# Nanobody variants against a Skermanella ABC-type transport auxiliary lipoprotein

Target sequence: MAKFTWGLLLVIPLVAGCAETRPPPNLHVLSSLPRDAASGPGSPAAARGPVVGVEQANIPEYLDRPEIVVRTSANTLELTQGDRWGQRLQGDVTRVVADNLRGLLPSDNVFVLPLRRREMVAMTVGVDITSFERDASGNAVLNAYWTVLDGQTEAVRAGARARYVEPVEGEGADATVAAMTRTLASLSRDIAAGIKRAGSRK

Starting nanobody (VHH) sequence: EVQLVESGGGLVQPGRSLTLSCAASGFTENILYVGWYRQAPGKQRELVAAIILENTRYADSVKGRFTISRDNAKNSIYLQMNSLRPEDTALYYCAAVEFDIDPKTYWGQGTQVTVSS

Here is the predicted structure of the unmutated complex.
């Protein structure tokens, strides 16, 4: 009498828990204006022009995040999922304004503050953003206040409340950021005009 | 028409406090910068404190000692000056700036603050 006991080999499948990999986000930065060849860098007059300091821009708290914000209605915002700022928006706005002014003014001496030698600063530029996003109508909208102060006395030399609107041309975050870039260019042109007018007044 | 009237200046001892007030009228929607300036004898007028929108600015020499505030219901701008020093002796001006590419600055008459023992 041979008793065959079949031992049930319980093959427990080893579920190798592969964590799902997400594709990395697309990173976006704002762009500076192309330099004008007629007023391009390297002219002797631009190298000796007055020092302009640019303060860190103020941005509202809802924009101080890595996600690109889109306004879907008066009281509703959406955050992008696969698209992010490549650097903090505050710093990127500040950099682009400074770069734009460097190309728009007869001076290469445009620097982001602080500077070690504050006594060298002829004027300071301030930017206070109240909104900066694509809206439900498909436009990039920049609402801001800007100021130009005397670098030593801090007397107001120029300033305005401003609104800039640029149509978003195409789809996705790249088109949105391109339109936002154009609103910053318009802001920078207004600031540059204010600086030039302040410099010609005595 | 924009009008600014300062009050609250006077003679005080070092280390004491003083509050300046500025009664404002005639503001337009483009008056978005209000502030206090001071001018000591033989010196340029300098910013002490300002409000742009909701942001405050202070001269480095007064940070931590002076506080600017605004009461929109009373149309008044205040400067609380604590720990006063002889170097704070000056004529203090309330200022308002109408934002434009060519801004217009409106000044009060000034109120004298003298810090002396």
């Amino acid at each position: 009498m041979a008793k065959f006991t079949w031992g049930l080999l319980l093959v427990i499948p080893l579920v190798a828990g592969c964590a799902e990999t997400r594709p990395p986000p697309n990173l976006h930065v704002l762009s500076s204006l192309p330099r004008d060849a007629a007023s391009g860098p390297g002219s002797p007059a631009a190298a000796r022009g007055p020092v302009v300091g640019v303060e860190q821009a103020n941005i509202p708290e809802y924009l101080d995040r890595p996600e690109i914000v889109v306004r879907t209605s008066a009281n509703t915002l959406e955050l992008t999922q696969g698209d992010r700022w490549g650097q903090r928006l505050q710093g990127d706005v500040t950099r682009v304004v400074a770069d734009n002014l460097r190309g728009l003014l007869p001076s290469d001496n445009v620097f982001v503050l602080p500077l070690r030698r504050r006594e060298m600063v002829a004027m300071t530029v301030g930017v206070d953003i109240t909104s900066f996003e694509r809206d439900a109508s498909g436009n990039a909208v920049l609402n801001a206040y800007w100021t130009v102060l005397d670098g030593q006395t801090e007397a107001v030399r120029a300033g305005a409340r401003a609104r800039y609107v640029e149509p978003v041309e195409g789809e996705g975050a790249d088109a949105t950021v391109a339109a936002m870039t154009r609103t910053l260019a318009s802001l920078s042109r207004d600031i540059a005009a204010g600086i030039k007018r302040a410099g010609s007044r005595k | 028409e924009v009008q600014l009237v300062e009050s609250g200046g006077g003679l005080v001892q070092p280390g004491r406090s003083l509050t300046l007030s500025c009664a404002a009228s005639g503001f337009t929607e483009n008056i978005l910068y209000v502030g206090w300036y001071r001018q000591a004898p033989g010196k340029q007028r300098e910013l002490v404190a300002a409000i742009i929108l909701e942001n405050t600015r202070y001269a480095d020499s007064v940070k931590g000692r002076f506080t600017i505030s605004r009461d929109n219901a009373k149309n008044s701008i205040y400067l609380q000056m604590n720990s006063l020093r002889p170097e704070d002796t000056a004529l203090y001006y309330c200022a308002a700036v109408e934002f434009d590419i060519d801004p217009k600055t409106y000044w009060g008459q000034g109120t004298q603050v003298t810090v002396s023992s």

The target was an ABC-type transport auxiliary lipoprotein component domain-containing protein from Skermanella. The site centred on its strand residues Y145, T147 and R157 to R161, with V156 in the adjoining loop. Around these lay the target's acidic E55, D128 and E154 and its helical R197 and R201.

Binding was never measured, and all structures and outcomes described here were computed predictions. Numbering is sequential along each chain rather than by an antibody scheme, and every mutation was in the binder.

## The strand face and its borders

Trial 1 applied R57K+P103V to the starting design. In CDR2, R57 formed salt bridges with target E55 and E154, while P103 in CDR3 rested on target V156, R157 and A158. Predicted binding improved greatly, and the variant became the current lead. K57 kept both bridges, and V103 additionally reached target G159. A β-branched valine may suit this strand better than proline, although neither mutation was tested alone.

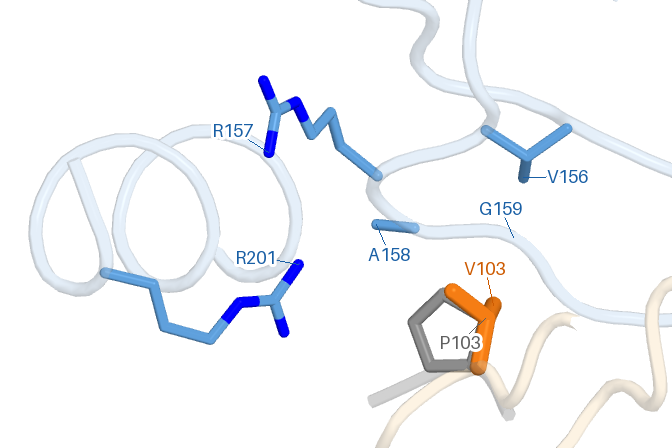
P103V beside target V156 to G159 and R201, with the old side chain gray, the new one orange and target residues blue. Here and below, any dashes link polar atoms that lie close in one sampled model; the description keeps to bonds found in a majority of the models.

Trial 2, L53A+V103L, changed a CDR2 leucine lying against target Y145 and the valine spanning target V156 to G159. The pair was predicted to leave complex formation about the same and was not kept. A53 still met Y145, whereas L103 touched only V156 and A158, so the longer side chain brought no wider contact.

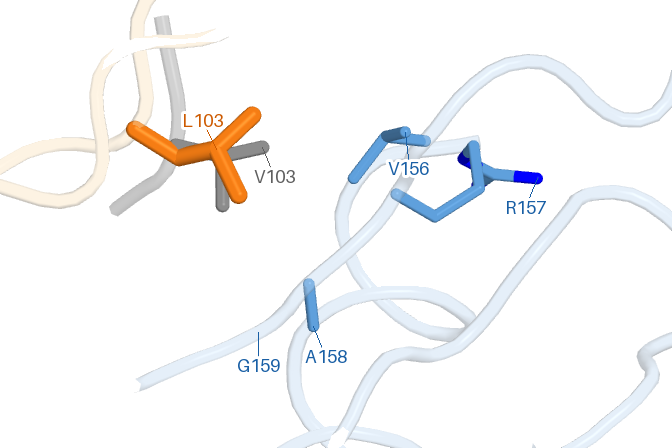
V103L beside target V156 to G159.

Trial 3 was E29P+L53A. The backbone of CDR1 residue E29 hydrogen-bonded to target R161, and L53 contacted target Y145. The variant was predicted to bind far more strongly than the current lead and replaced it. P29 only grazed R161, A53 stayed on Y145, and binder I52 joined it there. Given trial 2, either proline helped, perhaps by stiffening CDR1, or V103L had masked a benefit of alanine.

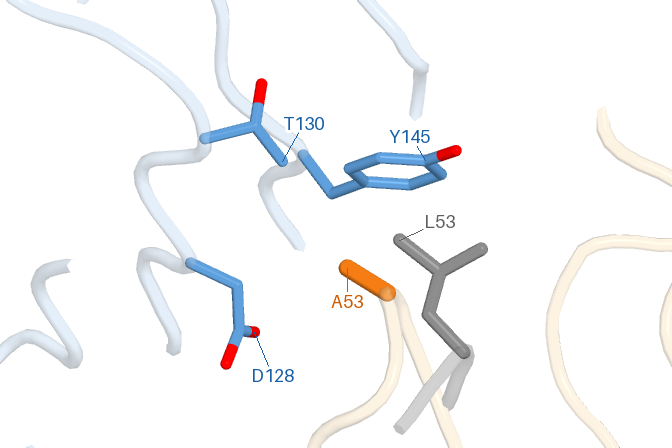
L53A beside target D128, T130 and Y145.

Trial 4, P29D+A53Y, replaced the proline grazing target R161 and the alanine on target Y145. Modelled binding deteriorated, and the current lead stood. D29 also just brushed R161, while Y53 contacted target T130 and Y145, and binder I52 lost Y145. The bulky ring may have displaced its neighbour.

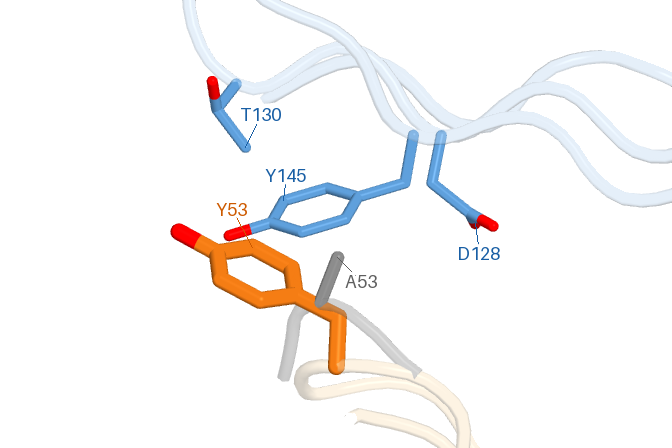
A53Y beside target D128, T130 and Y145.

Trial 5, F99K+V103M, altered CDR3, where F99 covered target T147, G159 and A160, and V103 now covered target V156 to A158. The mutations were predicted to disfavor complex formation strongly and were dropped. The binder could not be placed reliably, leaving its contacts unknown. A charged lysine would plausibly be costly where an aromatic ring had lain against small residues.

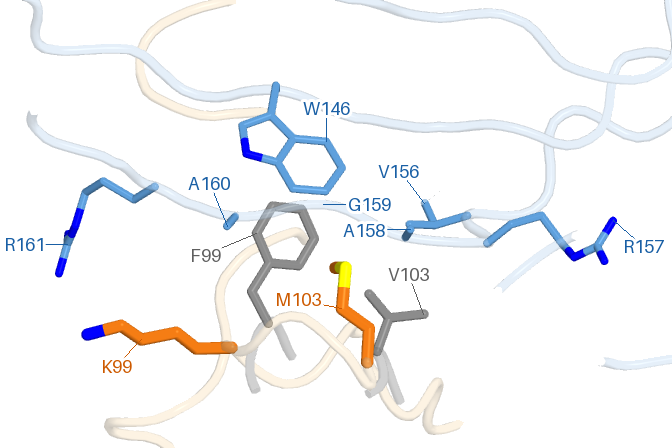
F99K+V103M beside target W146 and V156 to R161.

## The acidic patch and the surface around target Y145

Trial 6, I52K+K57N, changed the isoleucine on target Y145 and the lysine bridging target E55 and E154. The variant was expected to bind far less strongly than the current lead and was discarded. K52 merely skimmed target E55, G126, D128 and T147, and N57 scarcely reached E154. The relocated charge apparently could not make up for the lost salt bridges and nonpolar contact.

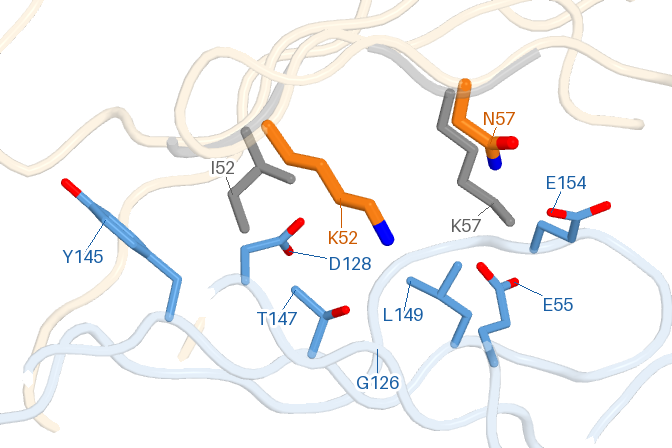
I52K+K57N beside target E55, D128, Y145, T147 and E154.

Trial 7 was L32N+D100G. In CDR1, L32 lay against target Y145 and R161, while D100 in CDR3 had no stable target partner. Computed binding improved, making this variant the current lead. N32 retained only Y145, G100 lightly touched target G159, and binder F99 lost target T147. These contacts did not explain the gain, though glycine may have eased the loop's conformation.

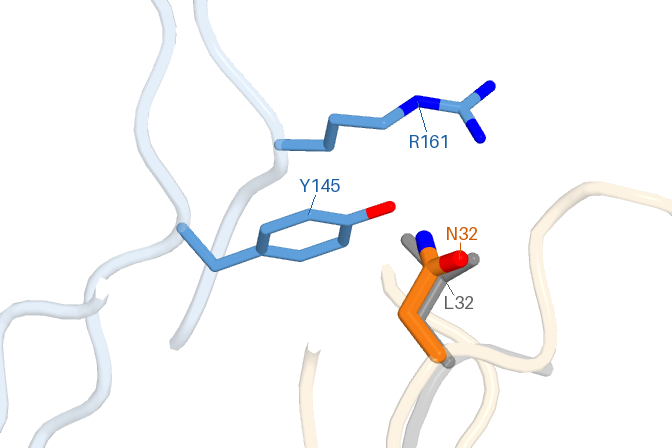
L32N beside target Y145 and R161.

Trial 8, K57L+F99S, removed the charge paired with target E55 and E154 and the ring over target G159 and A160. In the prediction this strongly disfavored complex formation, and neither mutation was kept. No dependable bound arrangement emerged, probably because electrostatic and nonpolar anchors were lost together.

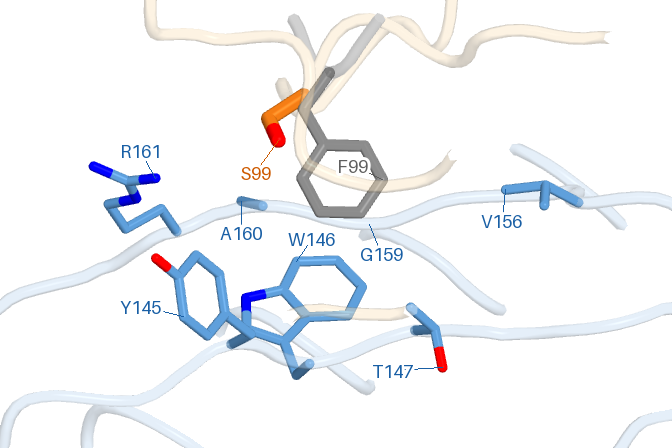
F99S beside target Y145 to T147 and G159 to R161.

Trial 9, I52A+F99S, removed the same ring from target G159 and A160 while shortening the isoleucine on target Y145. The variant was predicted to bind less strongly than the current lead, which remained. A52 still met Y145, but S99 made only glancing contacts. Binder Y33 gained Y145 and V103 gained G159, seemingly without making up for the ring. The milder loss than in trial 8 suggested that K57 mattered there.

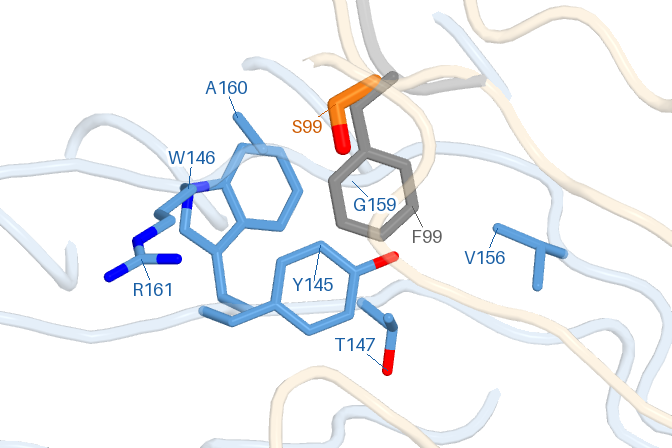
F99S beside target Y145, V156 and G159 to R161.

Trial 10, I52L+K57R, made conservative exchanges at the residues contacting target Y145 and the target's E55 and E154. Predicted binding held roughly steady, and the current lead was unchanged. L52 kept Y145, while R57 kept both salt bridges and also touched target L149. Either basic residue appeared adequate, hinting that P103V had driven the gain in trial 1.

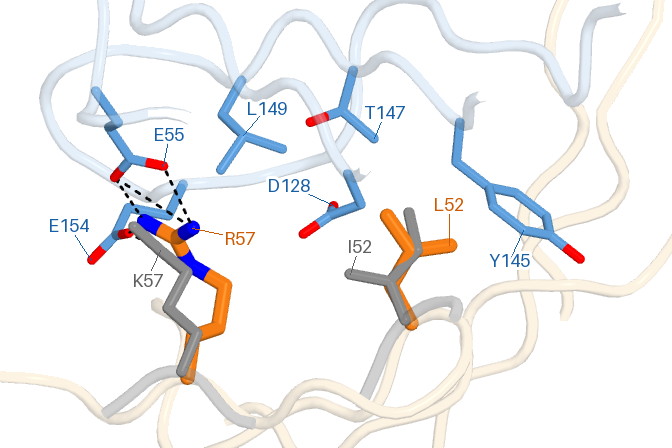
I52L+K57R beside target E55, Y145, L149 and E154.

Trial 11, I52H+F99R, replaced the nonpolar side chains on target Y145 and on target G159 and A160. The pair was computed to disfavor complex formation heavily and was set aside. The model found no reliable placement for the binder. As with lysine, a positive charge at position 99 may have suited poorly a surface bordered by target R161.

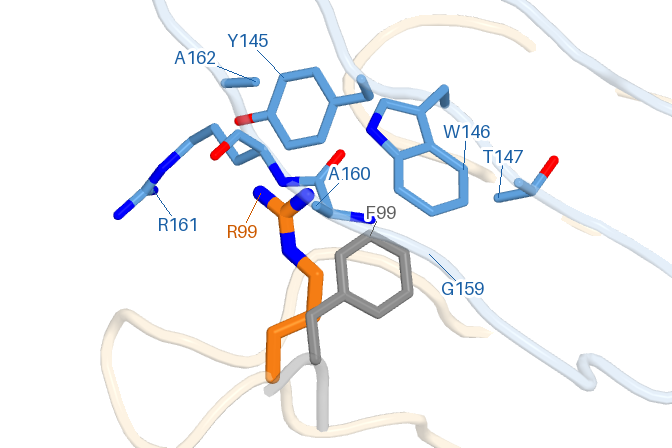
F99R, with the variant laid onto the earlier design's pose, beside target Y145 to T147 and G159 to A162.

Trial 12, N32D+I52L, changed two residues that both touched target Y145. The variant was expected to bind about as strongly as the current lead and was not adopted. D32 and L52 preserved those contacts, and binder F99 also reached Y145. Near-identical side-chain sizes probably accounted for the tolerance.

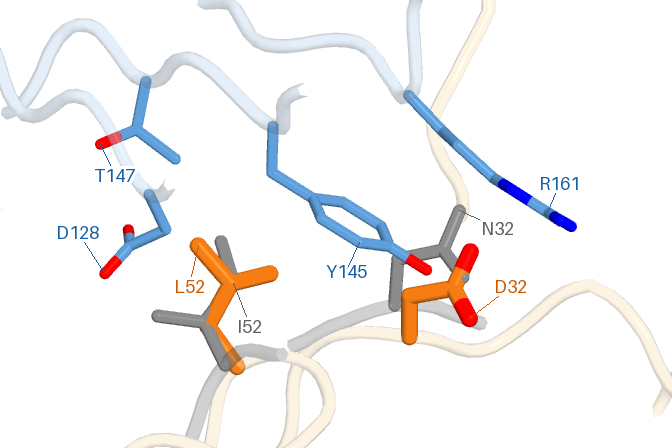
N32D+I52L beside target D128, Y145, T147 and R161.

## Target V156 and the neighbouring strands

Trial 13, A53W+V97Y, enlarged the alanine on target Y145 and the CDR3 valine on target V156. Modelled binding deteriorated sharply, so the current lead was retained. W53 contacted target Y145 and A160, and Y97 contacted target A155 and V156, hydrogen-bonding to the latter's backbone. Binder F99 also gained V156, but N32 and I52 lost Y145, and binder N55 lost target N58. The large rings likely disturbed the surrounding fit.

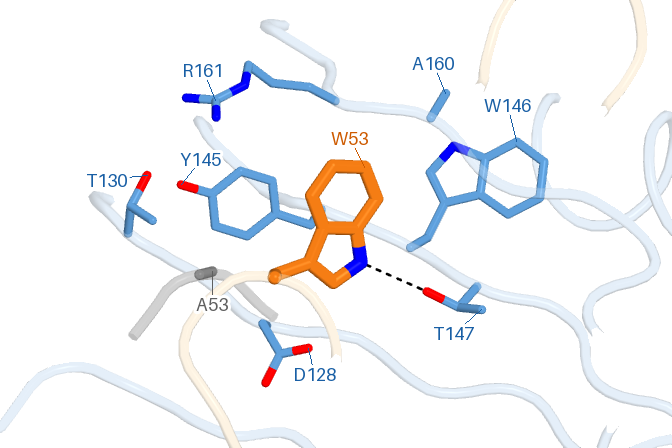
A53W beside target D128, T130, Y145 and A160.

Trial 14, N32Y+F99E, replaced the asparagine on target Y145 and the ring on target G159 and A160. The change was predicted to disfavor complex formation greatly and was not carried forward. Y32 reached Y145 and G159, but E99 only brushed target R161. Even beside that arginine, an acid seemed a poor substitute for phenylalanine.

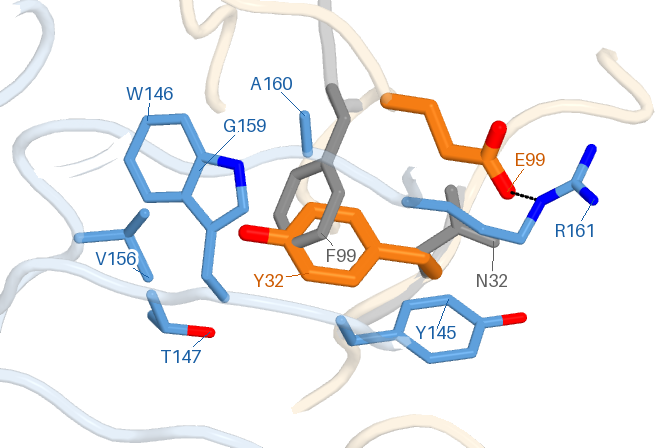
N32Y+F99E beside target Y145 and G159 to R161.

Trial 15 was Y33T+V103P. Y33 in CDR1 rested on target V156, and V103 on target V156 to A158. The variant was computed to bind far less strongly than the current lead and was dropped. T33 made no lasting contact, P103 kept only A158, and framework residue Y37 no longer lay against target E154. In line with trial 1, proline may have fitted this strand poorly.

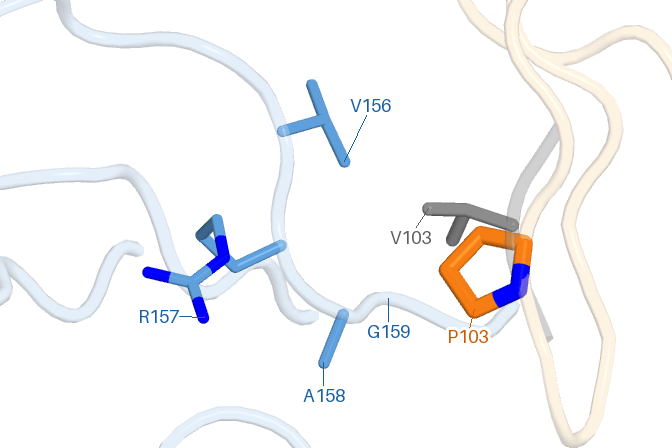
V103P beside target V156 to G159.

Trial 16, P29D+Y33V, changed a proline by then without steady target contact and the tyrosine on target V156. Predicted binding stayed about level, leaving the current lead in place. D29 grazed target R161, and V33 grazed target T147 and V156. Binder I52 shifted from target Y145 to T147, and K57 gained target L149. Neither P29 nor Y33 appeared essential, which pointed towards A53Y and V103P as the liabilities in trials 4 and 15.

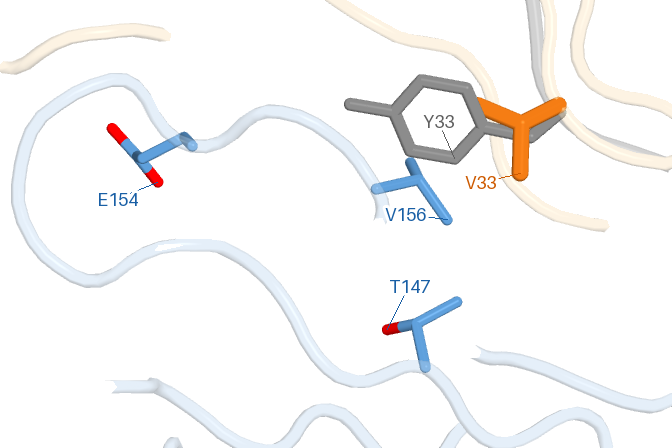
Y33V beside target T147, E154 and V156.

## The interface as a whole

The best design was that of trial 7, carrying E29P+L32N+L53A+R57K+D100G+P103V. Its interface was modelled with confidence, and its predicted binding was far better than that of the starting design.

Final sequence: EVQLVESGGGLVQPGRSLTLSCAASGFTPNINYVGWYRQAPGKQRELVAAIIAENTKYADSVKGRFTISRDNAKNSIYLQMNSLRPEDTALYYCAAVEFGIDVKTYWGQGTQVTVSS

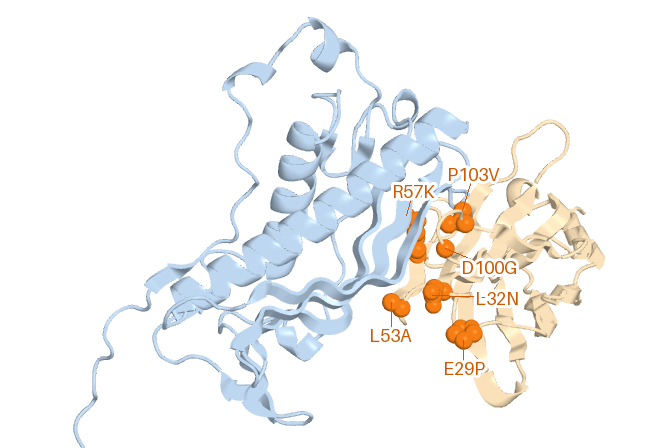
The final complex, with the target pale blue, the binder pale orange and side chains differing from the start as orange spheres.

The predictions favored a binder with phenylalanine at 99 over target G159 and A160, an aliphatic residue such as valine at 103 along target V156 to A158, and lysine or arginine at 57 against target E55 and E154. Around target Y145, they favored asparagine or aspartate at 32, isoleucine or leucine at 52, and alanine at 53, while valine at 97 suited target V156. Binder Y37, N55 and D102 made polar contacts with target E154, D128 and R201, respectively, but were never varied.

The predictions disfavored polar or charged residues at 99, lysine or histidine at 52, loss of the charge at 57, proline at 103, and large aromatics at 53 and 97. Because every trial paired two mutations, each of these preferences remained an inference.